Designing a minibinder against an ImmA/IrrE family metallo-endopeptidase

The target, from Timonella senegalensis: MHNLLAHAASLGCRVYFFPMPDDWEGYFDSSDAIVINSRMTEPYQREVLAHELGHAWHGHDWRHPHDQERDERQADLYAARLLISPTEYALAEAICEHPAAIARELAISTDLVTIWQDWLHRQRIPA

The starting binder, 74 residues long: MKLEGLEELKKEIEKEFEDFFKENESERKEFLKKYSKNVSKRDARRLVQRKFGKPFKEFFDEKMKDKLNEIYVN

A model of the two together, with the target as the first chain:
């Protein structure tokens, strides 16, 4: 968590933790405020914060979206690349290539592992 | 720093979030129950936030942002 809070500060964002319902994760206000549901597990709070930082880094504005689905994909990829070390990923993959096994080894969601893998494969596919 | 006033403001903020979410709690639970069977819990939550998100964003930006700024700086 400490490294993510430092990253938020580098983007000019203030992060607040408040209790919310189990069906609510977080929000970036398109400016300088991020709120995270404090009732989520700490590992999942990191994933949600990284996602909101993706919106902040990209300058997404919820009032004037060009493409909401693209914005969400960009934020998810940002989170995956922020949370997944290429070195640690390579070590986990060498043990077992199954996405769920890699996710367990890295202590992150399988969803983020899959996003990272898809990104890696796109880098290798010729035009 | 006014610690006494700060704790009172934090409790006020928590209550305002609670009151906001109570207004549509039944609707969100029904929506979540309907869609959670066929998607991951993460995807179901994101559908909820997309469906019910605009009122929350307006509530936050109009009412809560200024209060949060008060607890951040002194």
């Amino acid at each position: 968590m400490h490294n993510l809070l430092a990253h938020a500060a580098s983007l000019g964002c203030r992060v607040y933790f408040f209790p919310m319902p189990d069906d609510w994760e977080g929000y970036f206000d398109s400016s300088d405020a991020i709120v995270i549901n404090s009732r989520m597990t700490e590992p999942y709070q990191r994933e949600v914060l990284a996602h909101e930082l993706g919106h902040a880094w990209h300058g997404h504005d919820w009032r004037h979206p060009h493409d909401q689905e693209r914005d969400e994909r960009q934020a998810d990829l940002y989170a995956a690349r922020l949370l997944i070390s290429p070195t640690e990923y390579a070590l986990a993959e060498a043990i077992c290539e199954h996405p769920a096994a890699i996710a367990r080894e890295l202590a992150i969601s399988t969803d983020l592992v899959t996003i990272w893998q898809d990104w890696l494969h796109r880098q290798r596919i010729p035009a | 720093m006014k610690l006494e006033g700060l704790e009172e403001l934090k409790k006020e903020i928590e209550k305002e979030f609670e009151d906001f979410f109570k207004e549509n709690e039944s609707e969100r639970k029904e929506f979540l129950k309907k869609y959670s069977k066929n998607v991951s819990k993460r995807d179901a939550r994101r559908l909820v936030q997309r469906k019910f998100g605009k009122p929350f964003k307006e509530f936050f930006d109009e009412k809560m942002k200024d209060k949060l700024n008060e607890i951040y700086v002194n």

The site spans target strands bearing Tyr16, Phe18 and Tyr27, a loop with Met20, Trp24 and several acidic residues, and nearby helices carrying Gln68, Asp76 and Asp111. The binder meets it with two helices. All structures and outcomes here are computed, with effects on binding read from predicted complexes rather than measured. Each design is made from, and compared with, the best so far, called the reference, which is initially the starting binder. Replacements are always in the binder.

1. What happens with arginine in place of Glu14, methionine in place of Leu32 and alanine in place of Arg45? Prediction: the modelled interaction gets much weaker. Alanine cannot reproduce Arg45's salt bridge to target Glu25 or its hydrogen bond to Tyr44. Position 14 also loses target Phe18, and Met32 makes no steady contact, so the cost may be shared.

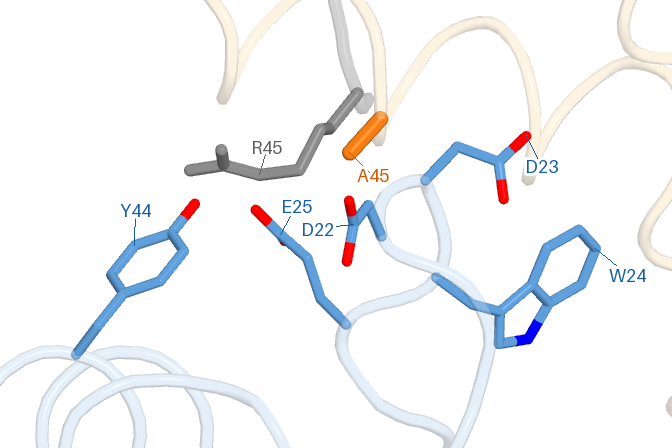
Alanine in place of Arg45 near target Asp23, Glu25 and Tyr44, with the old side chain gray, the new one orange and target residues blue. Here and below, any dashes link polar atoms that lie close in one sampled model; a bond that most other predictions lack is treated as absent in the text.

2. How does the second helix take serine in place of Gln49 and methionine in place of Arg50? Prediction: a large loss. Gln49 lies against target Trp24 and hydrogen-bonds to the backbone of Glu25 and Gly26, whereas the shorter serine only grazes Trp24. Met50 rests on target Gln68 without arginine's hydrogen bond. The two effects cannot be separated here.

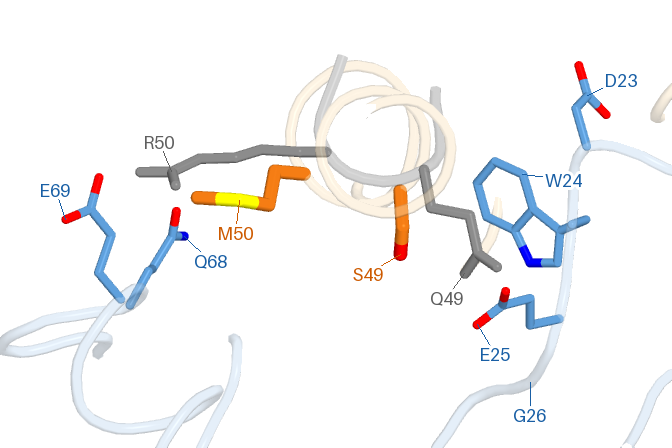
Serine in place of Gln49 and methionine in place of Arg50, with target Trp24, Glu25, Gly26 and Gln68.

3. What about arginine in place of Ile13 and tryptophan in place of Glu14? Prediction: a far poorer binder. Both original side chains, on the first helix, lie against target Phe18. Arg13 finds no stable partner, and Trp14, for all its size, touches only target Pro19. Uncovering part of the nonpolar Phe18 ring is a plausible cost.

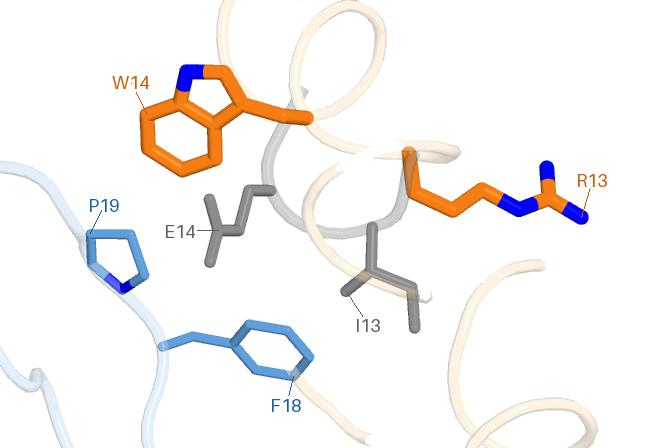
Arginine in place of Ile13 and tryptophan in place of Glu14, beside target Phe18 and Pro19.

4. What follows from valine in place of Gln49 and methionine in place of Lys57? Prediction: binding weakens. Valine has no amide to offer the target backbone and hardly reaches Trp24. Met57 keeps lysine's contacts with target Tyr27 and Trp62, so the clearer local change is at position 49, though binder Arg50 also loses its hydrogen bond to target Gln68.

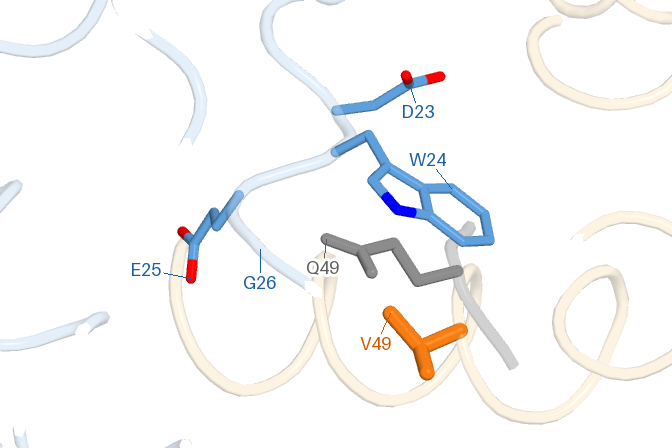
Valine in place of Gln49, near target Trp24, Glu25 and Gly26.

5. Now consider valine in place of Arg42 and leucine in place of Phe60: which way does binding move? Prediction: the complex is strongly destabilized. Valine gives up both of Arg42's salt bridges, to target Asp76 and Asp111. Phe60 spreads across target Tyr27, Asp29, Ala33 and Val35, but the smaller leucine reaches only Tyr27. Either change could account for the loss.

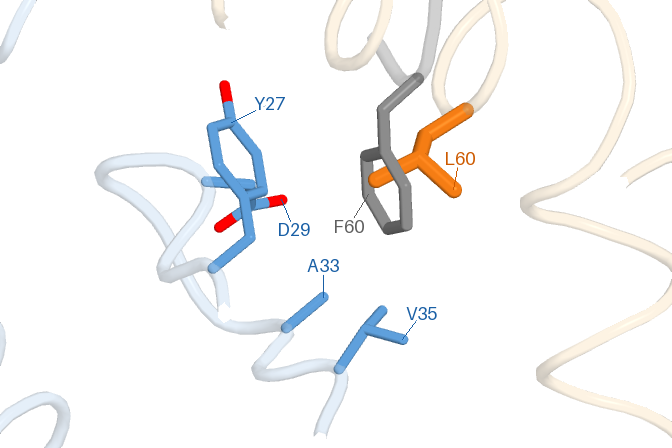
Leucine in place of Phe60, with target Tyr27, Asp29, Ala33 and Val35.

6. What comes of isoleucine in place of Phe17, leucine in place of Phe21 and glutamate in place of Asn69? Prediction: a much weaker interaction. The two rings cover target Phe18, Met20, Pro21 and Trp24, and their replacements keep only Pro21 and a faint touch on Phe18. Glu69 loses asparagine's hydrogen bond to target Arg14 and sits near target Asp32, where like charges may repel.

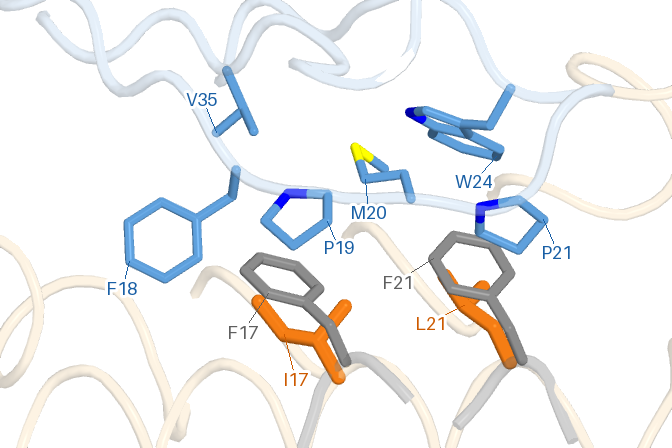
Isoleucine in place of Phe17 and leucine in place of Phe21, by target Phe18, Met20, Pro21 and Trp24.

7. How does a design fare with leucine in place of Phe17, serine in place of Gln49 and aspartate in place of Tyr72? Prediction: binding is essentially unchanged, and the reference stays. Leu17 keeps target Phe18 but not Met20, and Ser49 again lacks the backbone hydrogen bonds. Asp72 retains tyrosine's contacts while adding a salt bridge to target Arg14 and a hydrogen bond to Tyr16. These may offset the losses, so Gln49 is evidently not indispensable.

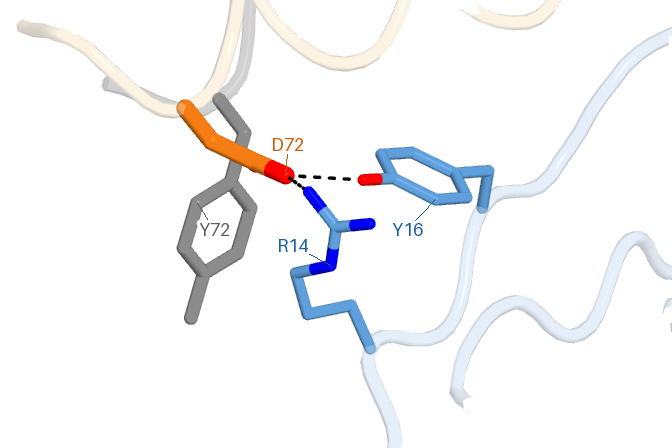
Aspartate in place of Tyr72, beside target Arg14 and Tyr16.

8. And isoleucine in place of Phe17, with tyrosine in place of Arg28? Prediction: binding weakens sharply. Ile17 touches target Phe18 but misses Met20. Tyr28 hydrogen-bonds to the backbone of target Asp23, but gives up arginine's salt bridge to that residue and its contact with Pro21. A neutral ring probably suits this acidic loop less well than a positive charge.

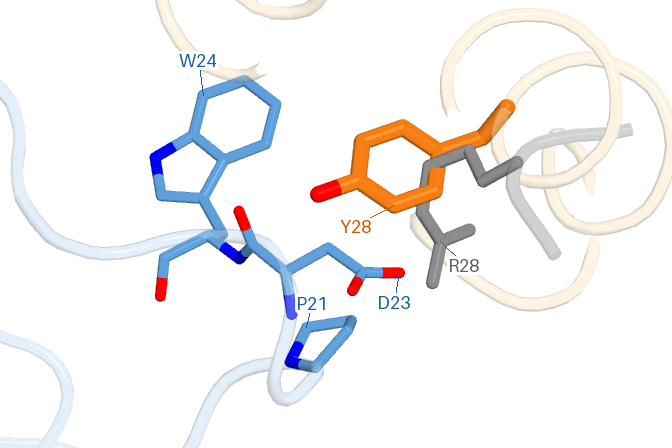
Tyrosine in place of Arg28, with target Pro21, Asp23 and Trp24.

9. What is the effect of leucine in place of Arg28 and tyrosine in place of Phe60? Prediction: a large loss. Leu28 merely brushes the target loop and cannot pair with Asp23. Tyr60 keeps target Tyr27 and Asp29 but loses Ala33 and Val35, perhaps because its hydroxyl fits poorly against these nonpolar side chains.

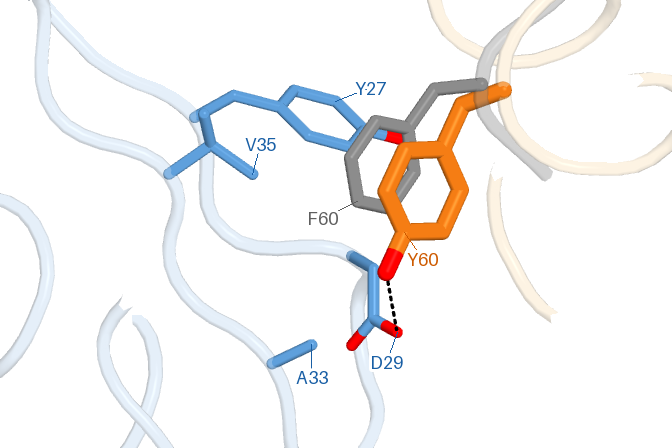
Tyrosine in place of Phe60, near target Tyr27, Asp29, Ala33 and Val35.

10. What if tyrosine in place of Phe17 joins leucine in place of Arg28 and tyrosine in place of Phe60? Prediction: again a far poorer binder than the reference. The model cannot place this design on the target with confidence, so there are no reliable new contacts to explain the result.

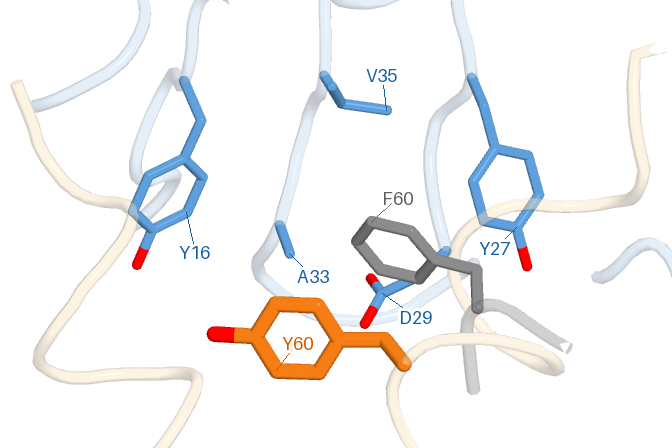
Tyrosine in place of Phe60, laid onto the reference's pose near target Tyr27, Ala33 and Val35.

11. Where do arginine in place of Lys10, tyrosine in place of Phe17 and methionine in place of Leu68 lead? Prediction: the modelled interaction gets weaker. Arg10 settles on target Phe18, which lysine only grazes, Tyr17 keeps Phe18 and Met20, and Met68 adds target Val35 to Tyr16 and Phe18. Contacts are gained, so they do not explain the loss.

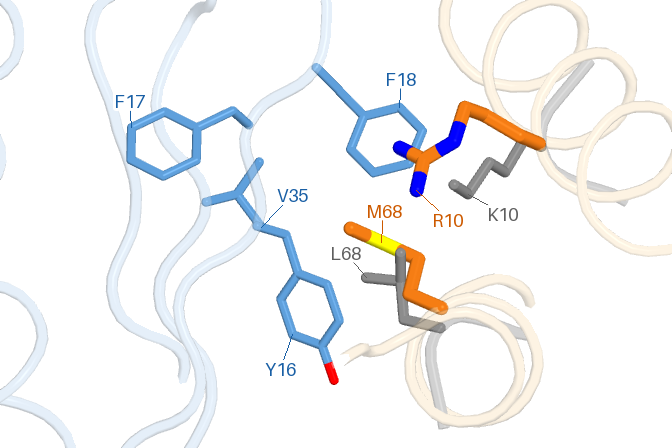
Arginine in place of Lys10 and methionine in place of Leu68, with target Tyr16, Phe18 and Val35.

12. What do tyrosine in place of Phe17 and phenylalanine in place of Ile71 do together? Prediction: they greatly destabilize the complex. Tyr17 loses target Met20 this time. Ile71, near the end of the second helix, sits on target Tyr16 and Phe18, whereas Phe71 holds neither. Its rigid ring may be too bulky for that spot.

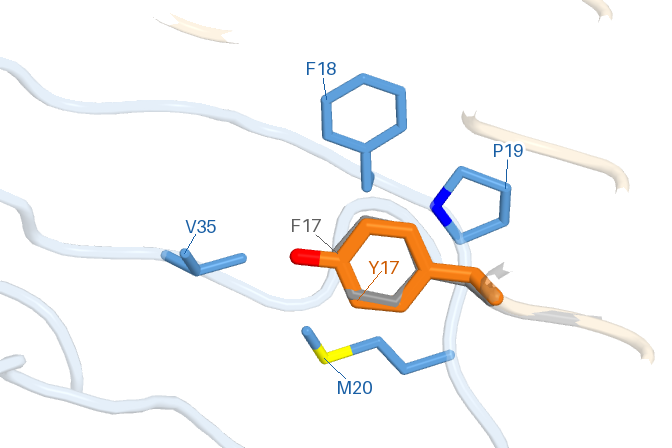
Tyrosine in place of Phe17, beside target Phe18 and Met20.

13. How about methionine in place of Arg45 and leucine in place of Tyr72? Prediction: a steep loss. Met45 still touches target Asp23 but, like alanine, forms no polar links to Glu25 or Tyr44. Leu72 keeps target Arg14 and lets go of Tyr16. Both positions shed contacts, and neither can be singled out.

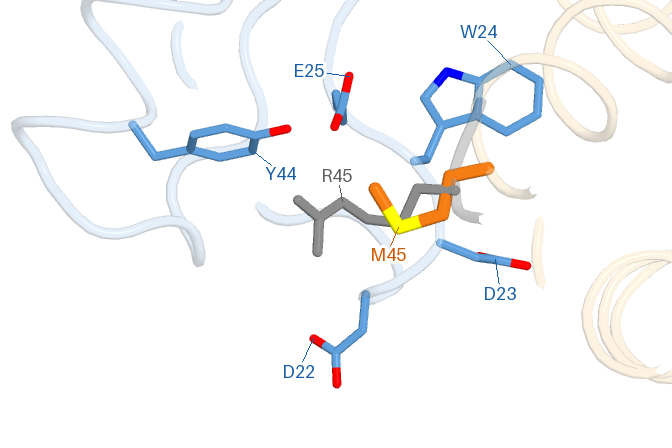
Methionine in place of Arg45, near target Asp23, Glu25 and Tyr44.

14. What results from lysine in place of Glu14, tyrosine in place of Leu32 and arginine in place of Gln49? Prediction: a poorer binder. Tyr32 gains a firmer contact with target Asp23. Arg49 keeps target Trp24 and the Gly26 hydrogen bond, trading the one to Glu25 for a salt bridge to Glu52. Lys14 loses target Phe18, as arginine and tryptophan do at this position, which may outweigh the additions.

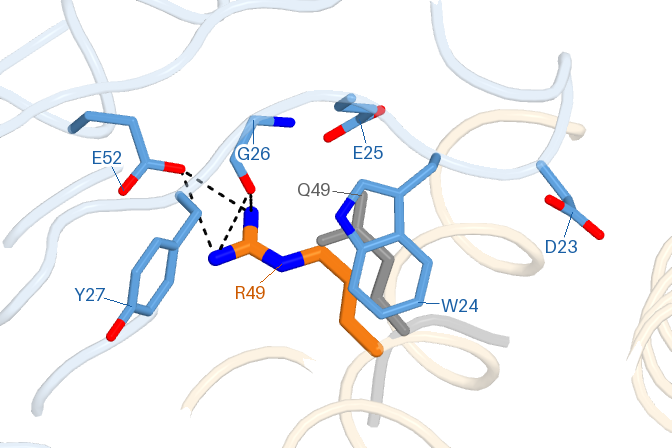
Arginine in place of Gln49, with target Trp24, Glu25, Gly26 and Glu52.

15. What happens with methionine in place of Arg50, glutamine in place of Lys57 and leucine in place of Ile71? Prediction: binding strengthens, and this design becomes the reference, carrying all three replacements forward. Gln57 preserves lysine's contacts with target Tyr27 and Trp62. Met50 gives up the hydrogen bond to target Gln68, and Leu71 keeps Tyr16 but not Phe18. Binder Phe17 newly reaches target Val35, but the contacts do not readily explain the gain.

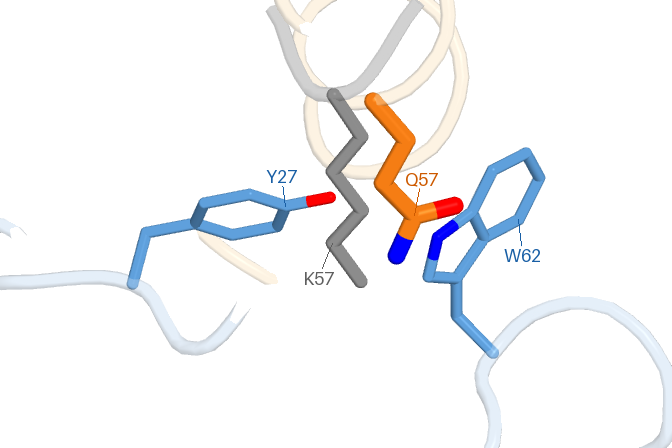
Glutamine in place of Lys57, beside target Tyr27 and Trp62.

16. What follows from leucine in place of Phe17 and glutamine in place of Gly53? Prediction: the complex is stabilized, and both replacements pass into the new reference. Leu17 keeps target Phe18 and Met20, although not Val35. Gly53 has no side chain and only skims target Trp24, while Gln53 reaches Trp62 and hydrogen-bonds to Gln68. Glutamine also favors a helix more than glycine does. It is the likelier source of the gain, though it is not tested alone.

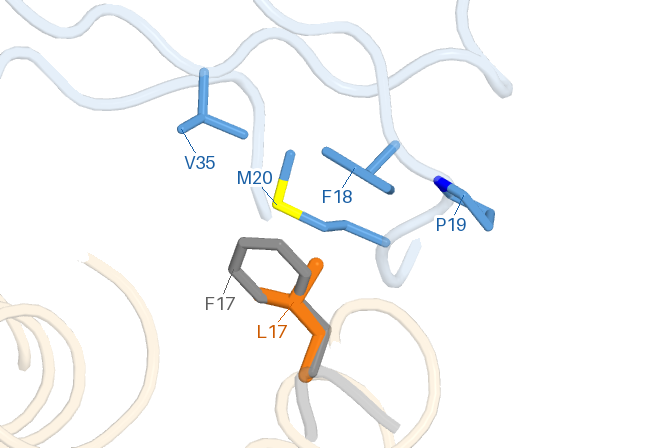
Leucine in place of Phe17, with target Phe18, Met20 and Val35.

17. How does the complex respond to phenylalanine in place of Leu17, arginine in place of Phe52 and tyrosine in place of Phe56? Prediction: the modelled interaction gets far weaker. Phe17 touches the same target residues as leucine. Arg52 abandons target Trp24, and Tyr56 keeps Trp24 but loses Tyr27. This suggests that the target's aromatic rings prefer nonpolar partners at these two positions.

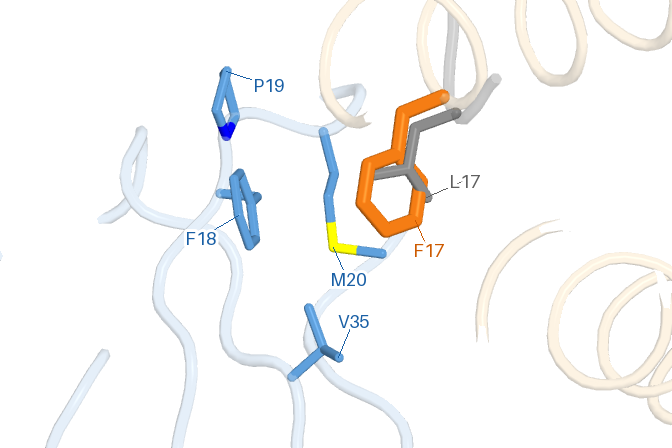
Phenylalanine in place of Leu17, beside target Phe18 and Met20.

18. What about methionine in place of Phe21 and tyrosine in place of Gln57? Prediction: a large loss, and the reference stays. Met21 keeps target Pro21 and Trp24 but loses Met20. Gln57 rests on target Arg63 in this reference, whereas Tyr57 lies on Tyr27 and Trp62. Binder Gln53 meanwhile loses both target Trp62 and Gln68, possibly crowded out by the new ring.

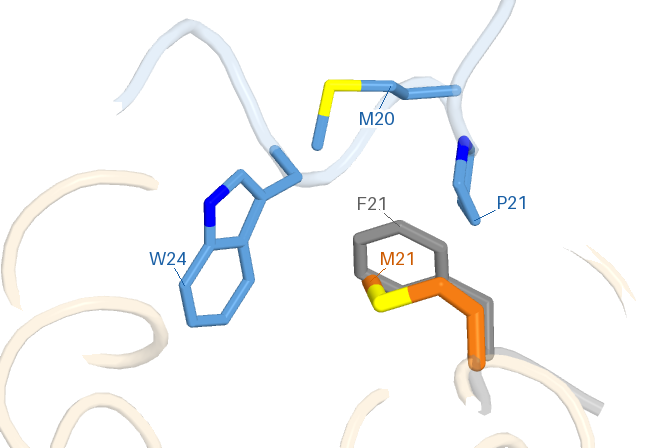
Methionine in place of Phe21, near target Met20, Pro21 and Trp24.

The best overall is design 16, a better predicted binder than the start, with a confidently modelled interface. It carries Leu17, Met50, Gln53, Gln57 and Leu71.

Its sequence: MKLEGLEELKKEIEKELEDFFKENESERKEFLKKYSKNVSKRDARRLVQMKFQKPFQEFFDEKMKDKLNELYVN

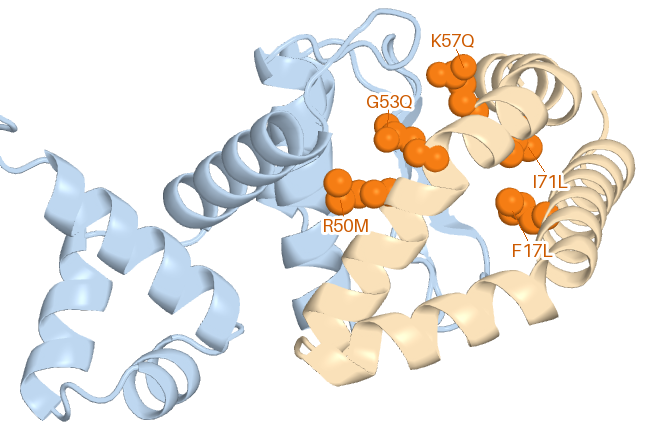
The whole final complex, with the target pale blue, the binder pale orange and side chains that differ from the start as orange spheres.

What does this target want from a binder? Since every design combines replacements, each preference is an inference. The predictions favor nonpolar cover for the target's exposed rings: binder Ile13, Leu17 and Leu68 on Phe18, Leu71 on Tyr16, and phenylalanines at 21, 52, 56 and 60 over Trp24 and Tyr27. They favor binder arginines at 28, 42, 45 and 46, facing target Asp23, Glu25, Glu72, Asp76 and Asp111. Neutral amides suit binder positions 49, 53 and 69, hydrogen-bonding to the target's Glu25 backbone, Gln68 and Arg14, respectively. Position 50 can do without its charge, and position 72 appears to accept aspartate as well as tyrosine.

The predictions argue against removing the arginines at 28, 42 or 45, displacing binder Glu14, making the phenylalanines at 21, 52, 56 or 60 smaller or more polar, and putting isoleucine or tyrosine at 17 or a bulky ring at 57 or 71.